Mutational analysis of a minibinder against a Campylobacter sputorum DNA alkylation repair enzyme

The starting design was an 83-residue, four-helix minibinder modelled against a DNA alkylation repair enzyme from Campylobacter sputorum, or possibly one domain of it.

Target sequence: MNSFYDAKSEFEIRFYYVFFMKNFLNLNSLNEIFTKITQEKSDFYYVKMAISWLLCESYIIDKIKTEDFIHNKLEDKFIKSKAISKIKDSLRTR

Starting binder sequence: MRRMRMILRAFKRLKRAFRGNPEVARQSSEAIKALKKLIKAVAEGEPPEVLDRLAEEVLEKSEKVFSDPEVKRVKLKVLREEQ

Co-folded model of the target and the binder:
């Protein structure tokens, strides 16, 4: 069960990643957002989902950098698994 | 709340930087208004449905700002400008 503070925190963190993905994700911002992802301390489910979606978009922008991040630097197994699944789904439905 | 206020400061800087471009300035003002509504709604504990709707409005207004060619050239720097 989430407390009021947990629910607000989850929403705010999720919104940040969605906002970044929609407006600021490009070739020049990948390293910065990857760093923020490694610094992310929260363990919120919907934050992890937003990050996974962002990584799928990052893959479309720069395959090599995104693969390196996911396989060599990203530690969260749930985010890693979900991002890989979203990437595969994106490539199949194009 | 810190991340949303960072975004708000970025829009205020963008509005100031493009004050000579009335279209960008107006679009930035609309995004600022939408984001202030969202920040207030979060602080007041509004239901998830309200927060999601206000967040969508912020994203729509922001998209208009960041679609402008002059803004596209500087948009990452605006988010990176901080303390």
């Amino acid at each position: 069960m989430n407390s009021f503070y947990d629910a607000k925190s989850e929403f705010e963190i999720r919104f940040y990643y969605v906002f970044f993905m929609k407006n600021f994700l490009n070739l020049n911002s990948l390293n910065e957002i990857f760093t923020k992802i490694t610094q992310e301390k929260s363990d919120f489910y919907y934050v992890k989902m937003a990050i996974s979606w962002l990584l799928c978009e990052s893959y479309i922008i720069d395959k090599i950098k995104t693969e390196d991040f996911i396989h060599n630097k990203l530690e969260d197994k749930f985010i890693k698994s979900k991002a890989i699944s979203k990437i595969k789904d994106s490539l199949r439905t194009r | 709340m810190r991340r949303m206020r960072m975004i708000l400061r970025a829009f205020k800087r963008l509005k100031r930087a493009f004050r000579g471009n009335p279209e960008v300035a107006r679009q930035s003002s609309e995004a600022i208004k939408a984001l202030k509504k969202l920040i207030k709604a979060v602080a007041e504990g509004e239901p998830p449905e309200v927060l999601d709707r206000l967040a969508e409005e912020v994203l729509e207004k922001s998209e208009k700002v960041f679609s402008d060619p002059e803004v596209k050239r500087v948009k990452l720097k605006v988010l990176r400008e901080e303390q």

The binder lay across a helical, strongly aromatic face of the target. Its first three helices gathered around target Phe11, Phe15 and Phe19, while the fourth reached target Phe20 and Phe24. At the margins, binder Arg3 and Asp52 formed salt bridges with target Glu40 and Arg14, respectively. All structures and binding outcomes described here were computed, not measured. At each step, mutations were made in the template, the best design up to that point.

1. A55V sharply reduced predicted binding. Binder Ala55, in helix 3, had packed against target Phe11 and Phe15, whereas the valine variant could not be placed reliably on the target. The methyl group probably occupied a space too tight for a branched side chain. The starting design remained the template.

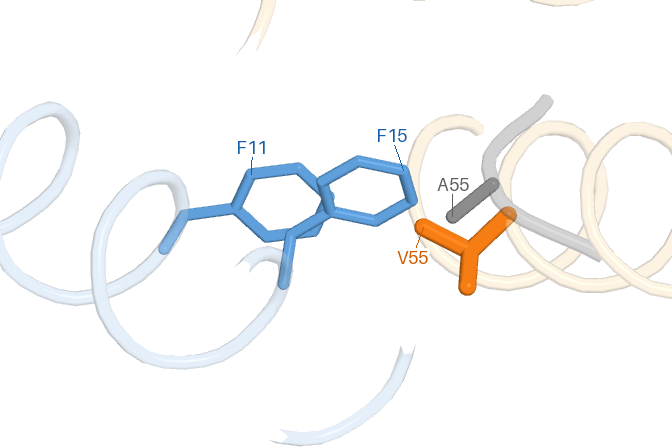
A55V beside target Phe11 and Phe15, with the old side chain in gray, the new one in orange and target residues in blue. The close-ups each come from a single predicted structure, whose polar contacts are dashed; some don't hold up in repeat predictions, and the text doesn't count them.

2. L59F+R80K left predicted binding essentially unchanged. In helix 3, Phe59 kept the leucine's contacts with target Phe15 and Phe19 and extended to Val18 and Lys22. In helix 4, Lys80 only grazed target Glu32, against which the arginine had packed. A gain may have offset a loss, or neither mattered much. The pair was not retained.

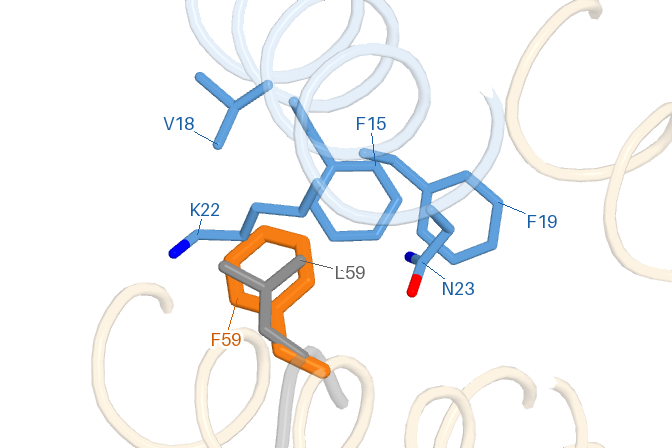
L59F among target Phe15, Val18, Phe19, Lys22 and Asn23.

3. M4F+L76N improved predicted binding. Binder Met4, in helix 1, had packed against target Glu12 and Phe15; the phenylalanine also reached target Phe11 and made a backbone hydrogen bond to Glu12. In helix 4, Asn76 exchanged the leucine's packing on target Asn28 and Ser29 for a hydrogen bond to Asn26. A ring plausibly suited the aromatic patch, and an amide the polar edge, but their contributions were not separated. This variant became the template.

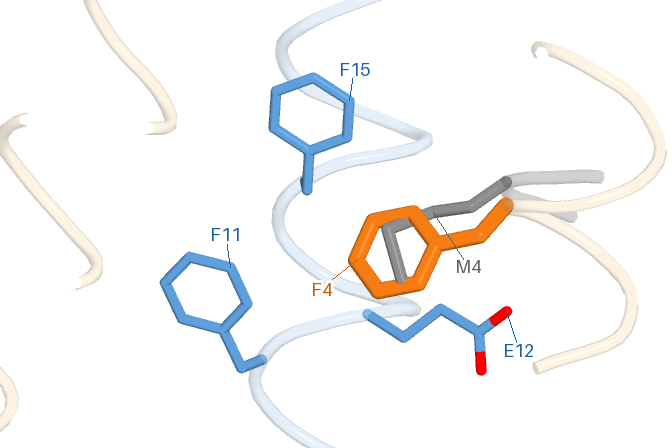
M4F against target Phe11, Glu12 and Phe15.

4. V42K+A55Q+E63L was strongly disfavored by the calculation. No dependable complex was obtained. In the template, binder Val42 in helix 2 packed on target Lys8 and Phe11, Ala55 met target Phe15, and Glu63 in helix 3 only brushed target Asn23. Crowding at position 55 would agree with step 1, although a lysine placed beside target Lys8 could also have been repulsive. The mutations were discarded.

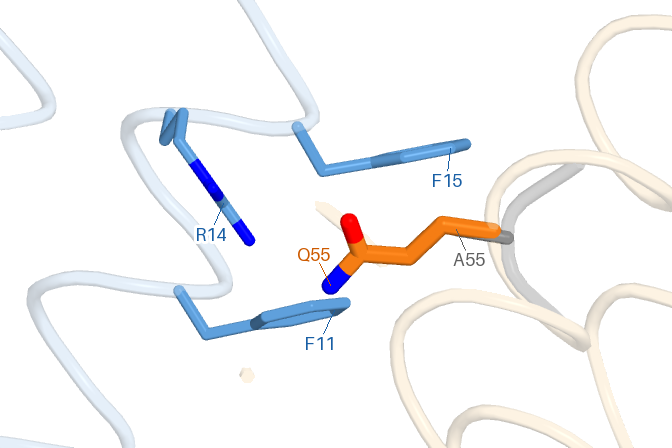
A55Q near target Phe11, Arg14 and Phe15, with the variant laid onto the earlier design's pose.

5. M6H made no appreciable difference to predicted binding. Binder Met6, in helix 1, had rested on target Tyr16, while histidine found no consistent partner. That contact therefore appeared dispensable. The template kept its methionine.

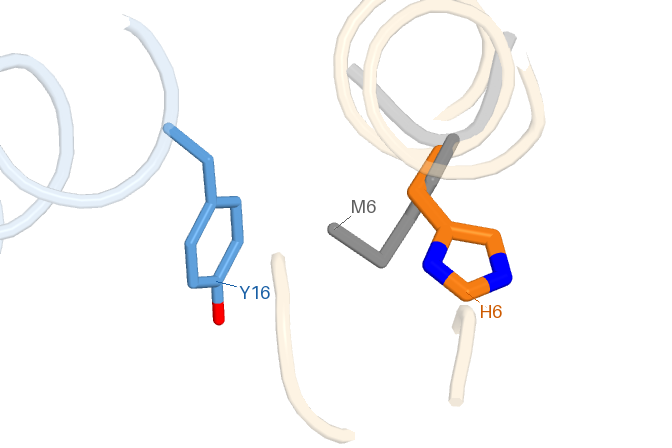
M6H near target Tyr16.

6. L38V+D52I gave a much lower predicted affinity. In helix 2, Leu38 had spanned target Phe11 and Phe15, but the shorter valine reached only Phe11. In helix 3, Ile52 gave up the aspartate's salt bridge with target Arg14 for a marginal contact with target Phe11. The backbone hydrogen bond from binder Ala43 to target Lys8 also disappeared. Lost packing and lost charge pairing could each have contributed, and neither mutation was kept.

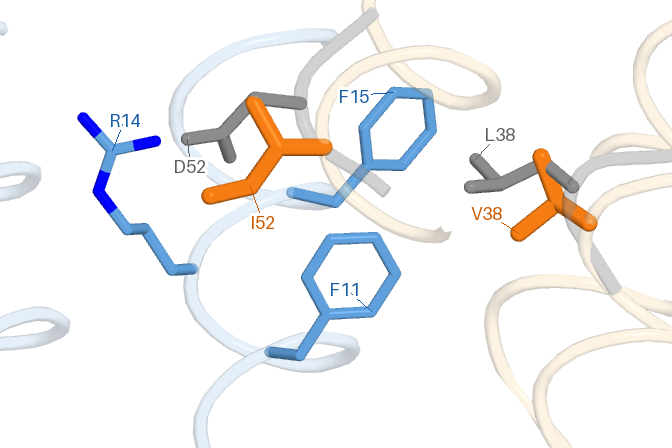
L38V and D52I with target Phe11, Arg14 and Phe15.

7. E82M raised the predicted affinity. Binder Glu82, near the end of helix 4, had made no stable contact, whereas methionine packed against target Phe19, Phe20 and Phe24. Binder Val78 also gained contact with target Phe24, and Leu79 with target Ser29, although Met6 left target Tyr16. A flexible, nonpolar side chain presumably suited this aromatic cluster better than a carboxylate, which is costly to bury. The mutation was carried into the template.

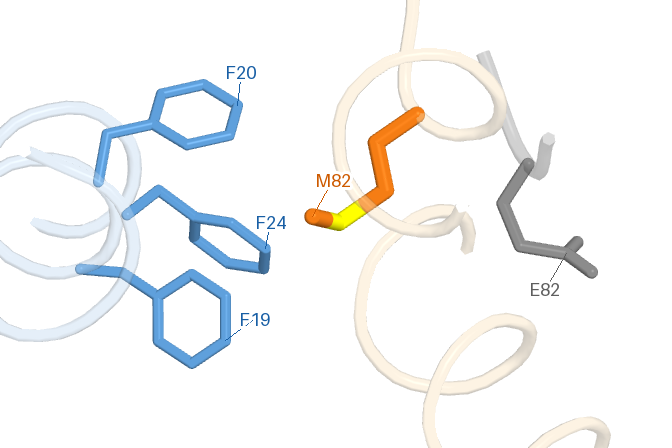
E82M at target Phe19, Phe20 and Phe24.

8. F66I was predicted to impair binding. Binder Phe66, in helix 3, had covered target Phe19, Asn23 and Phe24, of which isoleucine retained only Phe24. Hydrophobicity alone was apparently insufficient without the reach and broad face of the ring. Phe66 stayed in place.

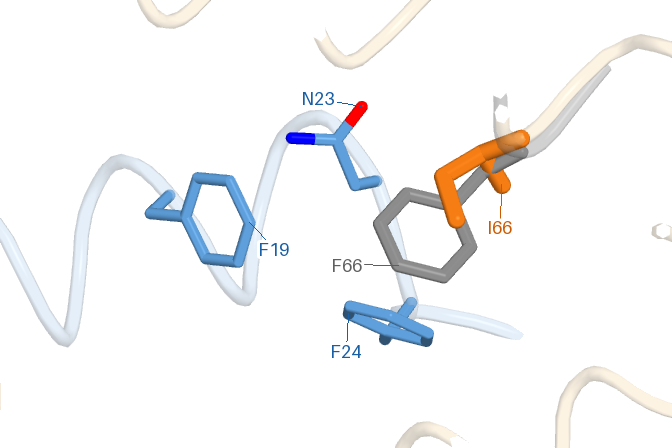
F66I beside target Phe19, Asn23 and Phe24.

9. L59F+L79K+Q83I was favored by the calculation. Binder Phe59 added target Lys22 to the leucine's contacts with Phe15, Val18 and Phe19. In helix 4, Lys79 lost the leucine's contacts with target Ser29 and Ile33, but still packed on Phe20 and Phe24 and formed a salt bridge with Glu32. Lysine can serve both roles because its charge sits at the end of a hydrocarbon chain. At the binder's C-terminus, Gln83 had scarcely reached target Lys36, while Ile83 packed on target Phe20 and Glu32. Binder Leu35 also gained target Phe15. Since L59F had brought no net gain in step 2, the C-terminal mutations were the likelier source, though none was tested alone. All three entered the template.

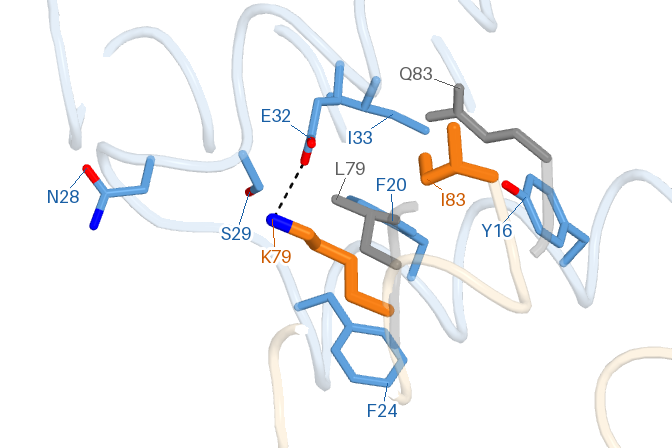
L79K and Q83I in the region of target Phe20, Phe24, Ser29, Glu32 and Ile33.

10. A43I was neutral for predicted binding. Both alanine and isoleucine at this helix 2 position made a backbone hydrogen bond to target Lys8. The interaction evidently did not depend on which side chain was present, and the added bulk found no new partner. The mutation was not adopted.

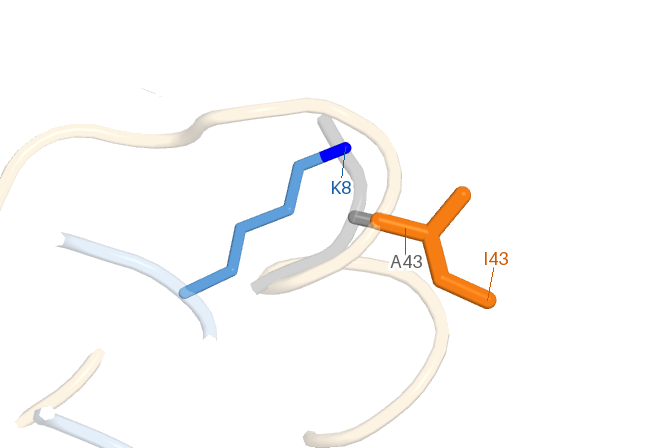
A43I next to target Lys8.

11. L51E+K75F+K79M greatly reduced predicted binding. Glu51, in helix 3, still touched target Phe11, but set a charge where leucine had met the ring. In helix 4, Phe75 kept target Phe24 and gained Phe19, while losing the lysine's hydrogen bond to the target Asn23 backbone, a bond now supplied by binder Lys72. Met79 made no lasting contact, forfeiting the lysine's packing and its salt bridge to target Glu32. Binder Val78 left target Phe24, and Met82 lost a backbone hydrogen bond to target Tyr16. These shifts suggested a displaced helix 4, without singling out one cause. The template was unaltered.

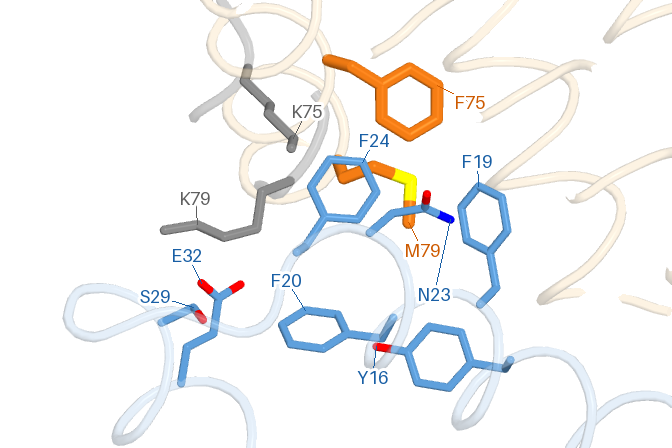
K79M and K75F near target Phe19, Phe20, Asn23, Phe24 and Glu32.

12. M6A+L51Q+N76Q lowered the predicted affinity. Binder Ala6 lacked the methionine's contact with target Tyr16, Gln51 still met target Phe11, and neither amide at position 76 engaged the target consistently. Binder Met82 even gained packing on target Tyr16 and Phe20, so the contacts offered no clear explanation. Given the tolerance of position 6 in step 5, the greater polarity at position 51 was a possible cause. The variant was set aside.

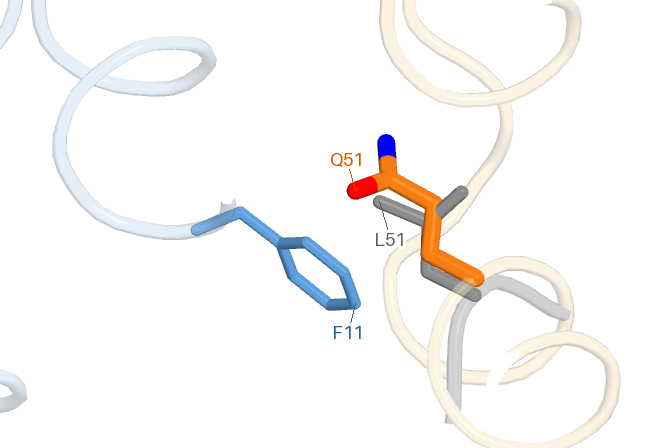
L51Q against target Phe11.

13. F4Q+L38R+V58W was predicted to impair binding severely. The calculation yielded no credible binding arrangement. Binder Phe4, Leu38 and Val58, from helices 1, 2 and 3, had all converged on target Phe15, and the first two also met target Phe11. Introducing an amide, a charge and a bulky ring together probably disrupted this close nonpolar fit. None was carried forward.

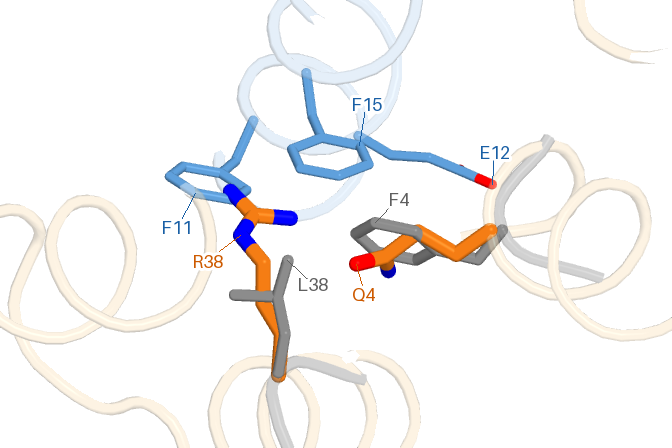
F4Q and L38R near target Phe11, Glu12 and Phe15, with the variant laid onto the earlier design's pose.

14. I7L+F11L+I83G led to a large fall in predicted affinity. In helix 1, Leu7 kept target Phe15 and Phe19 and added Tyr16, while Leu11 still touched target Phe19. Gly83, having no side chain, lost the isoleucine's packing on target Phe20 and Glu32. Elsewhere, the salt bridge from binder Asp52 to target Arg14 broke, Val78 left target Phe24, and Lys79 left target Phe20. New contacts from binder Ala10 and Val58 suggested that the binder had shifted, so conservative substitutions may not have been harmless. The template stood.

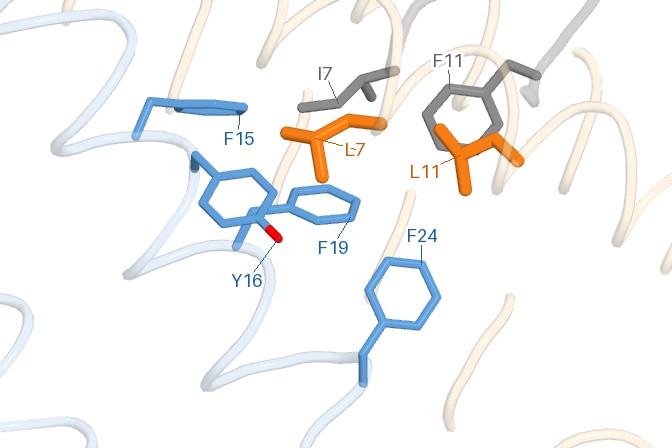
I7L and F11L with target Phe15, Tyr16, Phe19 and Phe24.

15. R3V left predicted binding about where it was. In helix 1, valine preserved the backbone hydrogen bond to target Glu12 and packing on Glu12 and Tyr16, but lost target Ile13 and the salt bridge to Glu40. Binder Leu35 and Met82 also lost contact with target Phe15 and Phe19, respectively. The peripheral salt bridge seemingly contributed little, perhaps because water competed for its charges. Arg3 was retained.

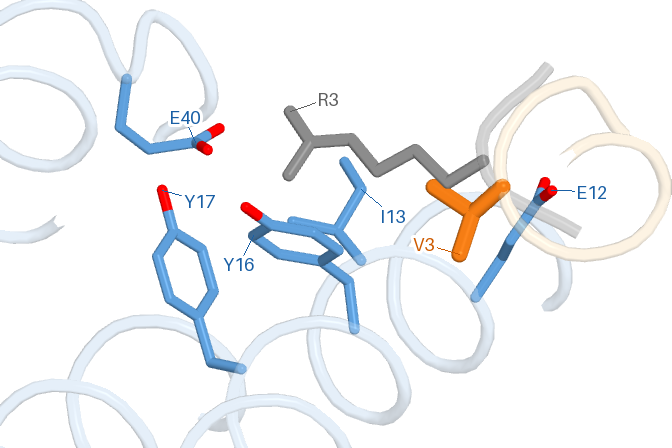
R3V near target Glu12, Ile13, Tyr16, Tyr17 and Glu40.

16. F66K+R80Q was heavily disfavored by the calculation. Binder Lys66 kept contact with target Asn23 and hydrogen-bonded to the Lys22 backbone, but no longer covered target Phe24. Gln80 formed a hydrogen bond to target Glu32 where arginine had been unengaged, and binder Ser62 gained one to target Asn23. Read alongside step 8, this suggested that new polar contacts could not replace the aromatic ring at position 66. The pair was rejected.

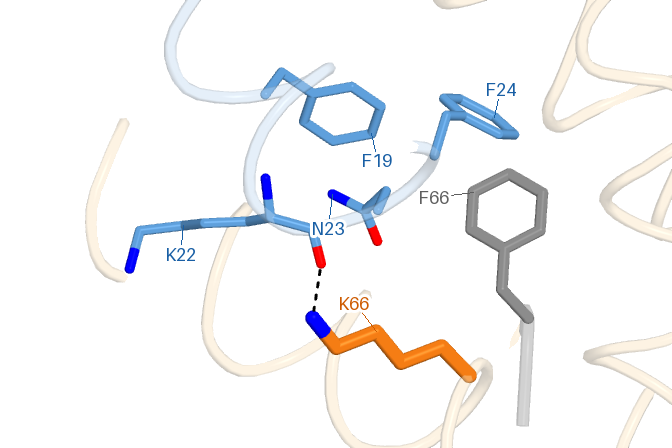
F66K beside target Phe19, Lys22, Asn23 and Phe24.

The best design overall was that of step 9, carrying M4F+L59F+L76N+L79K+E82M+Q83I. Its predicted binding was greatly improved over the start, and its interface was modelled with confidence.

Final binder sequence: MRRFRMILRAFKRLKRAFRGNPEVARQSSEAIKALKKLIKAVAEGEPPEVLDRLAEEVFEKSEKVFSDPEVKRVKNKVKREMI

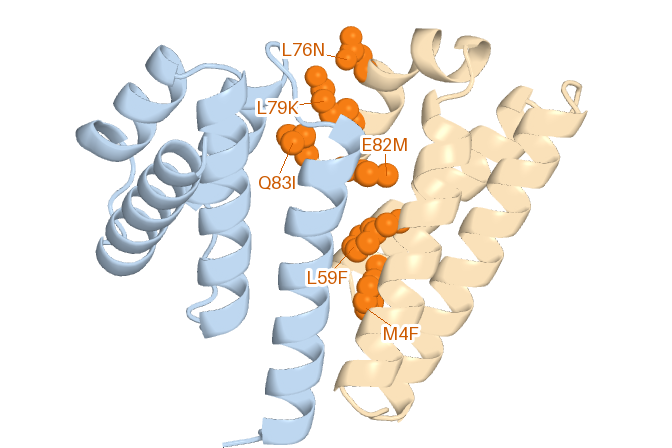
The final complex, with the target in pale blue, the binder in pale orange and side chains that differ from the start as orange spheres.

Overall, the predictions favored close nonpolar coverage of the target's exposed phenylalanines. Around target Phe11, Phe15 and Phe19, the preferred binder had a small alanine at 55, an aromatic residue at 4, and hydrophobic side chains at 7, 11, 38, 42, 51, 58 and 59. Toward target Phe20 and Phe24, it had phenylalanine at 66, methionine at 82 and isoleucine at 83. Charges were favored at the rim, with binder Asp52 facing target Arg14, Lys79 facing Glu32, and Lys75 reaching the Asn23 backbone. The evidence was most direct for positions 55, 66 and 82, which were mutated singly; the other preferences rested on combined mutations. Binder positions 3, 6 and 43 tolerated the single substitutions tried. The calculations argued against enlarging position 55, removing the ring at 66, shortening side chains that cover the aromatic surface, or placing polar and charged groups within that patch.